The target is a TetR/AcrR family transcriptional regulator from Thermomonosporaceae.

Target sequence: MRCIERQRPPDDGASSGGPRSGDRRPGGLRLAEVYDPARPGLPRGRSSLPAPVVRKAQRERLLGAVISAVAEHGYPGTTVAMVVARARVSRKAFYDHFTGLEDCFLTALADAQKVILRELMNAPKGLGEKPSPLAVLQAGLRSYLTLCAREPEYARCILVELPAVGPRALKGRNKAYGAVADVLRLWREHAAKRHPEWPPVEETAYRAAVGAIAELITAHVCAGDAAGLPALHGPLTAILLRILAAPLPYDG

Starting nanobody, numbered sequentially along the chain: QVQLVESGGGLVQAGGSLRLSCAASGRTSSINAMGWFRQAPGKEREIVGAITWLFDVTYYADSVRGRVTISRDYAQNTVYLQMNSLKPEDTAVYYCAAEEEATVYPKTKPEDYDYWGQGTQVTVSS

All structures and binding effects here come from computation, not measurement.

## Round 1: Ser29Asp/Val104Asp

Problem: How does Ser29Asp/Val104Asp affect the nanobody's binding?

Solution: Predicted binding suffers badly, so the starting design remains the template. There, CDR1's Ser29 makes a backbone hydrogen bond with the target's Lys125, and CDR3's Val104 rests against the target's Asp182 and Leu186. The variant has no reliable pose. Asp104 may be repelled by Asp182, though either edit could be responsible.

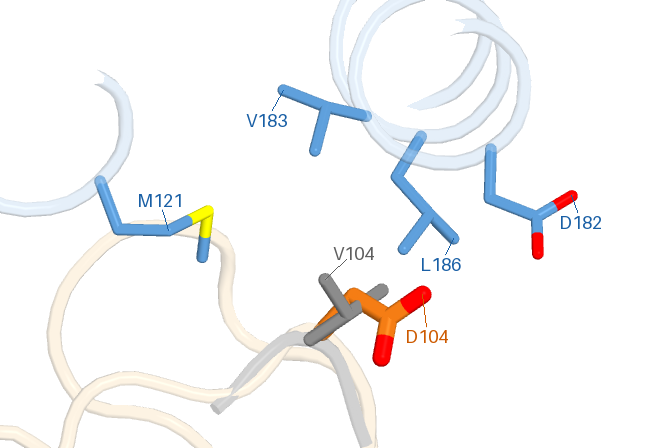
Val104Asp overlaid on the template's pose near target Met121, Asp182, Val183 and Leu186, with the old side chain gray, the new one orange and the target's residues blue. Throughout, dashed lines are the polar contacts of just the one model drawn; only those that persist from model to model count as bonds in the text.

## Round 2: Ser29Gly/Tyr105Thr

Problem: Could Ser29Gly/Tyr105Thr weaken the interaction?

Solution: Yes, the prediction is weaker binding, and the template stays. CDR3's Tyr105 hydrogen-bonds to the target's Arg185 and lies against Leu186, while the variant cannot be placed with confidence. Threonine is probably too short for both jobs, and glycine may also loosen CDR1.

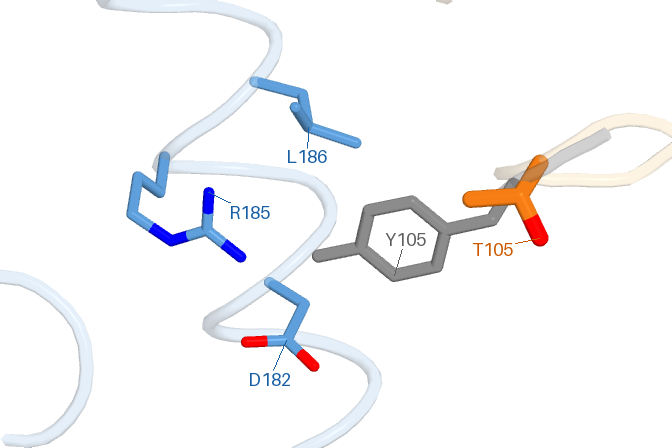
Tyr105Thr beside target Asp182, Arg185 and Leu186.

## Round 3: Ile31Lys/Leu54Val

Problem: Does Ile31Lys/Leu54Val raise, lower or preserve binding?

Solution: It sharply lowers predicted binding and is dropped. CDR1's Ile31 makes a backbone hydrogen bond with the target's Lys125, and CDR2's Leu54 covers the target's Met121 and Pro124. The new pose is uncertain, but two neighbouring lysines could repel, and valine has less reach than leucine.

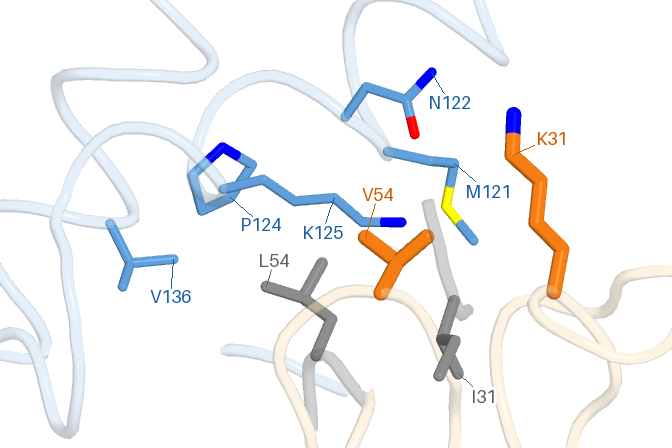
Ile31Lys/Leu54Val with target Met121, Asn122, Pro124, Lys125 and Val136.

## Round 4: Ser29Thr/Ala102Leu

Problem: What is the effect of Ser29Thr/Ala102Leu?

Solution: Modelled binding suffers greatly, so neither edit stays. In the template, Ser29 bonds to the target's Lys125, and CDR3's Ala102 sits against Arg118 and Met121 on a target helix. No dependable pose emerges, and the contacts do not explain the loss.

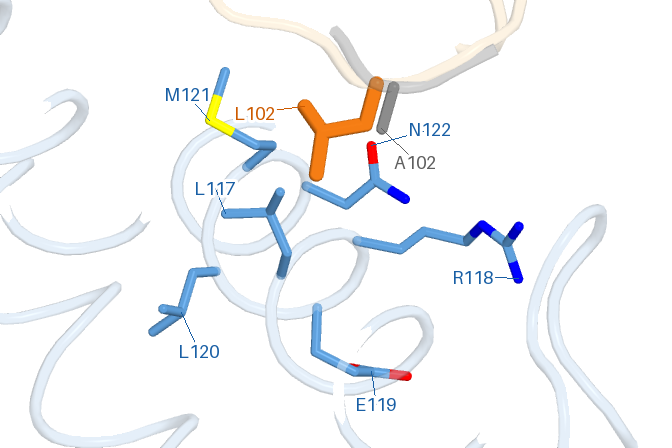
Ala102Leu overlaid on the template's pose along target Leu117 to Asn122.

## Round 5: Leu54Ile/Phe55Lys

Problem: Could Leu54Ile/Phe55Lys weaken the interaction?

Solution: Yes, it is predicted to weaken it severely, and the template stands. CDR2's Phe55 nestles among the target's Val136, Val183, Leu186, Trp187 and His190, with a backbone hydrogen bond to His190. The variant has no convincing pose. Lysine's charge probably suits this largely hydrophobic pocket poorly, though reshaping Leu54 may contribute.

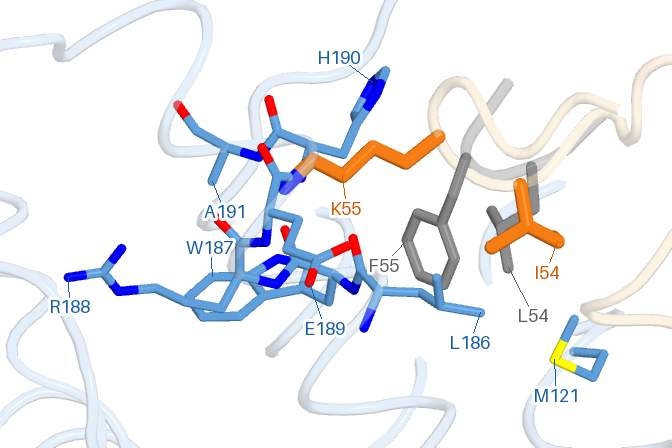
Leu54Ile/Phe55Lys overlaid on the template's pose near target Met121 and Leu186 to Ala191.

## Round 6: Leu54Val/Phe55Ile

Problem: Does Leu54Val/Phe55Ile raise, lower or preserve binding?

Solution: It lowers computed binding steeply and is discarded. Both side chains stay hydrophobic but shrink, and no trustworthy pose remains. They may no longer cover the target surface running from Met121 and Pro124 to the pocket by Trp187.

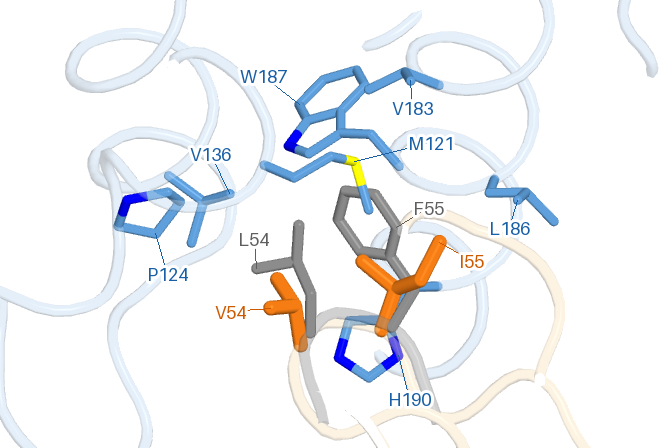
Leu54Val/Phe55Ile overlaid on the template's pose with target Met121, Pro124, Val136, Val183, Leu186, Trp187 and His190.

## Round 7: Thr103Ile

Problem: How does Thr103Ile affect binding?

Solution: Predicted binding suffers heavily, so threonine stays. CDR3's Thr103 only grazes the target's Met121, yet the variant's placement becomes unreliable. So light a contact does not explain this; threonine may help shape the loop.

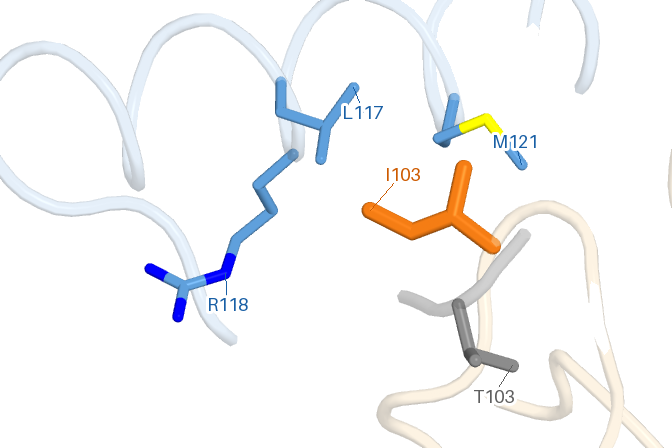
Thr103Ile overlaid on the template's pose near target Leu117, Arg118 and Met121.

## Round 8: Ser30Leu/Asn32Ile

Problem: Could Ser30Leu/Asn32Ile weaken the interaction?

Solution: Yes, much weaker binding is expected, and the pair is rejected. In CDR1, Ser30 brushes the target's Lys125 and Asn32 hydrogen-bonds to it. The variant has no clear pose. Isoleucine's side chain cannot hydrogen-bond, which may matter, but the edits are not separated.

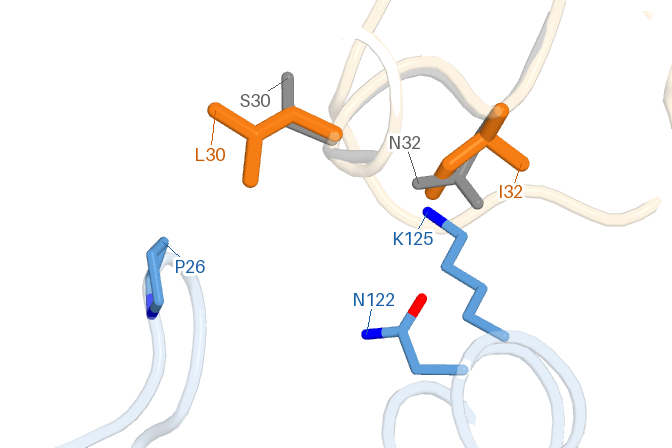
Ser30Leu/Asn32Ile overlaid on the template's pose with target Pro26, Asn122 and Lys125.

## Round 9: Phe55Ile

Problem: Does Phe55Ile alone raise, lower or preserve binding?

Solution: It greatly lowers predicted binding, so Phe55 remains. This edit is enough to leave the pose uncertain, even with Leu54 intact. The target's pocket seems to need more than hydrophobicity: a broad, flat ring can probably meet Trp187 and His190 as a branched chain cannot.

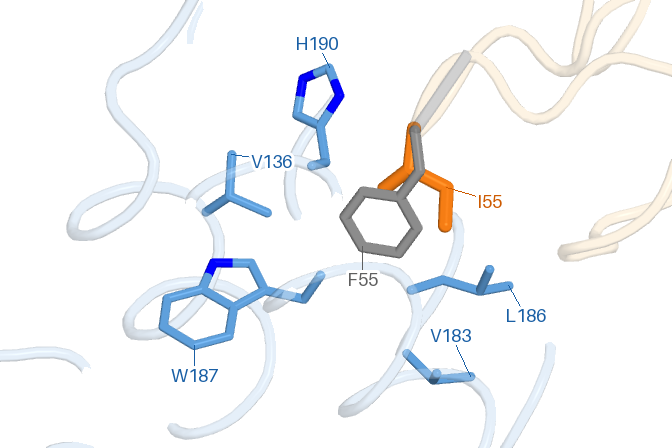
Phe55Ile overlaid on the template's pose among target Val136, Val183, Leu186, Trp187 and His190.

## Round 10: Asp56Ser

Problem: What is the effect of Asp56Ser?

Solution: Modelled binding is essentially unaltered, and the template is retained. CDR2's Asp56 leans on the target's His190, which serine only skims, and the binder's Val104 loses contact with target Leu186. A negative charge at position 56 appears dispensable.

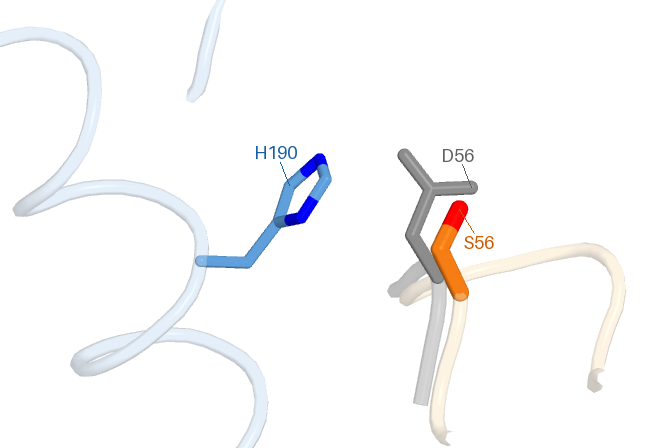
Asp56Ser beside target His190.

## Round 11: Val104Ile

Problem: Could Val104Ile weaken the interaction?

Solution: Unlikely; it is predicted to strengthen it, and this becomes the template. Valine meets the target's Asp182 and Leu186. Isoleucine keeps Asp182 and trades Leu186 for Leu117, Ala179 and Val183. Its extra carbon probably fills more of the hydrophobic space between the target's helices.

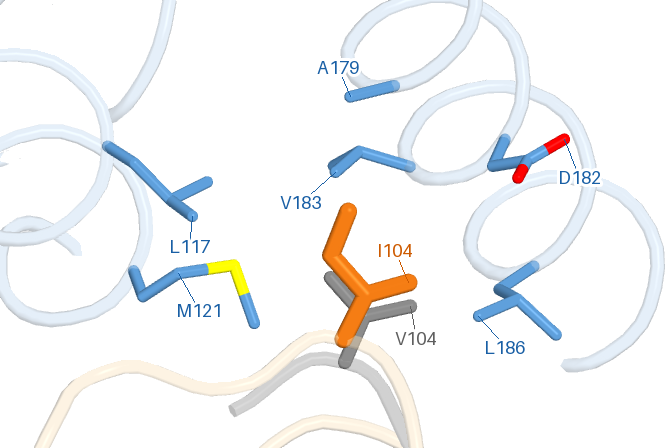
Val104Ile among target Leu117, Met121, Ala179, Asp182, Val183 and Leu186.

## Round 12: Tyr105Arg

Problem: Does Tyr105Arg raise, lower or preserve binding?

Solution: It lowers predicted binding, so Tyr105 stays. Tyrosine lies against the target's Asp182 and Leu186 and hydrogen-bonds to Arg185. Arginine keeps Leu186 and forms a salt bridge with Asp182, but the Arg185 bond goes, and the binder's Ile104 loses target Leu117. The salt bridge apparently cannot repay these losses.

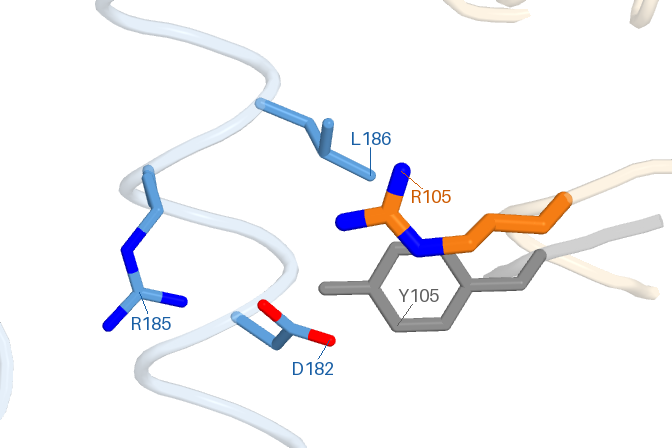
Tyr105Arg beside target Asp182, Arg185 and Leu186.

## Round 13: Ile31Val/Ala102Trp

Problem: How does Ile31Val/Ala102Trp affect binding?

Solution: Computed binding suffers, and neither edit is kept. Val31 preserves the backbone hydrogen bond to the target's Lys125. Trp102 retains alanine's contacts with target Arg118 and Met121, adds Asn122 and Lys125, and hydrogen-bonds to Asn122. These gains do not explain the decline, and either edit could cause it.

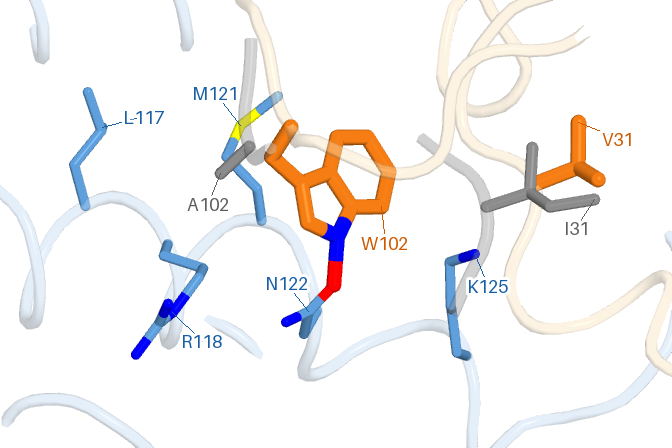
Ile31Val/Ala102Trp with target Leu117, Arg118, Met121, Asn122 and Lys125.

## Round 14: Asp56Glu/Ala102Pro

Problem: Could Asp56Glu/Ala102Pro weaken the interaction?

Solution: Unlikely; stronger binding is predicted, and both edits join Ile104 in the template. Asp56 by now only brushes the target's His190, whereas the longer glutamate rests against it. Pro102 meets target Arg118 and Met121 as alanine does, and may stiffen CDR3. Neither edit can be credited alone.

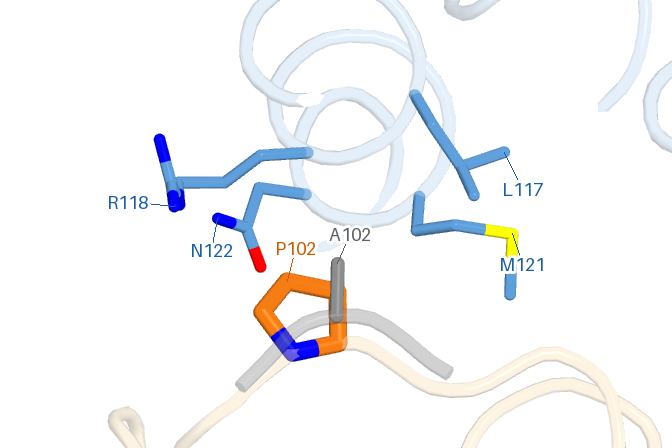
Ala102Pro beside target Leu117, Arg118, Met121 and Asn122.

## Round 15: Ile31Thr/Ala33Glu

Problem: Does Ile31Thr/Ala33Glu raise, lower or preserve binding?

Solution: It raises predicted binding, and both edits are kept. Thr31 lies against the target's Lys125 in place of Ile31's backbone bond, while CDR1's position 33 makes no lasting target contact before or after. The binder's Trp53 now meets target Pro124 and Lys125 and hydrogen-bonds to Glu129's backbone. Meanwhile, binder Ser29 loses its bond to Lys125, and Pro102 leaves Arg118. The gain may come from this rearrangement, which either edit could drive.

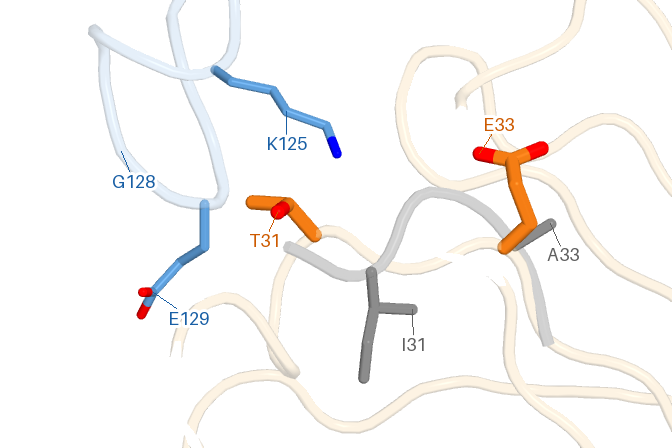
Ile31Thr/Ala33Glu near target Lys125, Gly128 and Glu129, with the old binder overlaid on the new pose.

## What this target wants

The best design carries Ile31Thr/Ala33Glu/Asp56Glu/Ala102Pro/Val104Ile. It has a confidently modelled interface and is predicted to bind far better than the start.

Final sequence: QVQLVESGGGLVQAGGSLRLSCAASGRTSSTNEMGWFRQAPGKEREIVGAITWLFEVTYYADSVRGRVTISRDYAQNTVYLQMNSLKPEDTAVYYCAAEEEPTIYPKTKPEDYDYWGQGTQVTVSS

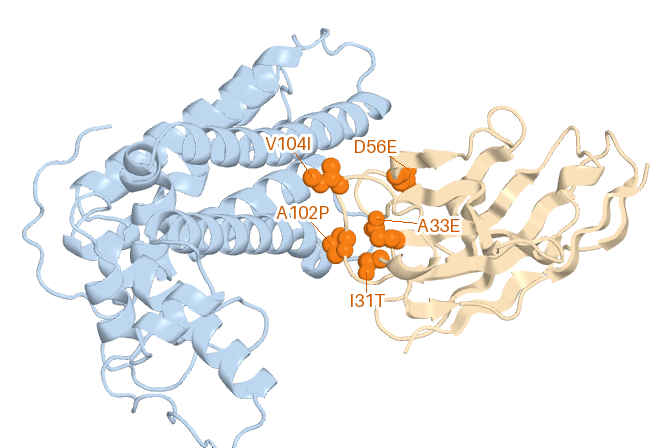
The final complex, with the target pale blue, the binder pale orange and the changed side chains as orange spheres.

The predictions favor a hydrophobic core on the binder: an aromatic Phe55 in the pocket by the target's Trp187, Leu54 and Val57 alongside, and Ile104 reaching target Leu117, Met121, Ala179 and Val183. They also favor Tyr105, whose ring covers target Leu186 while it hydrogen-bonds to Asp182 and Arg185.

Around that core, the binder's Thr31, Trp53 and Pro102 and the backbone of Glu100 gather at the target's Lys125. Binder Glu101 forms a salt bridge with target Arg118, and framework Tyr74 rests on target Glu129 and Lys130. Position 56 tolerates serine, though glutamate is favored when paired with Pro102.

The predictions argue against the single edits Phe55Ile, Thr103Ile and Tyr105Arg. With less certainty, because these come only in pairs, they discourage charges at 55 or 104, lysine at 31, leucine or tryptophan at 102, and replacing Leu54 or the polar Ser30 and Asn32.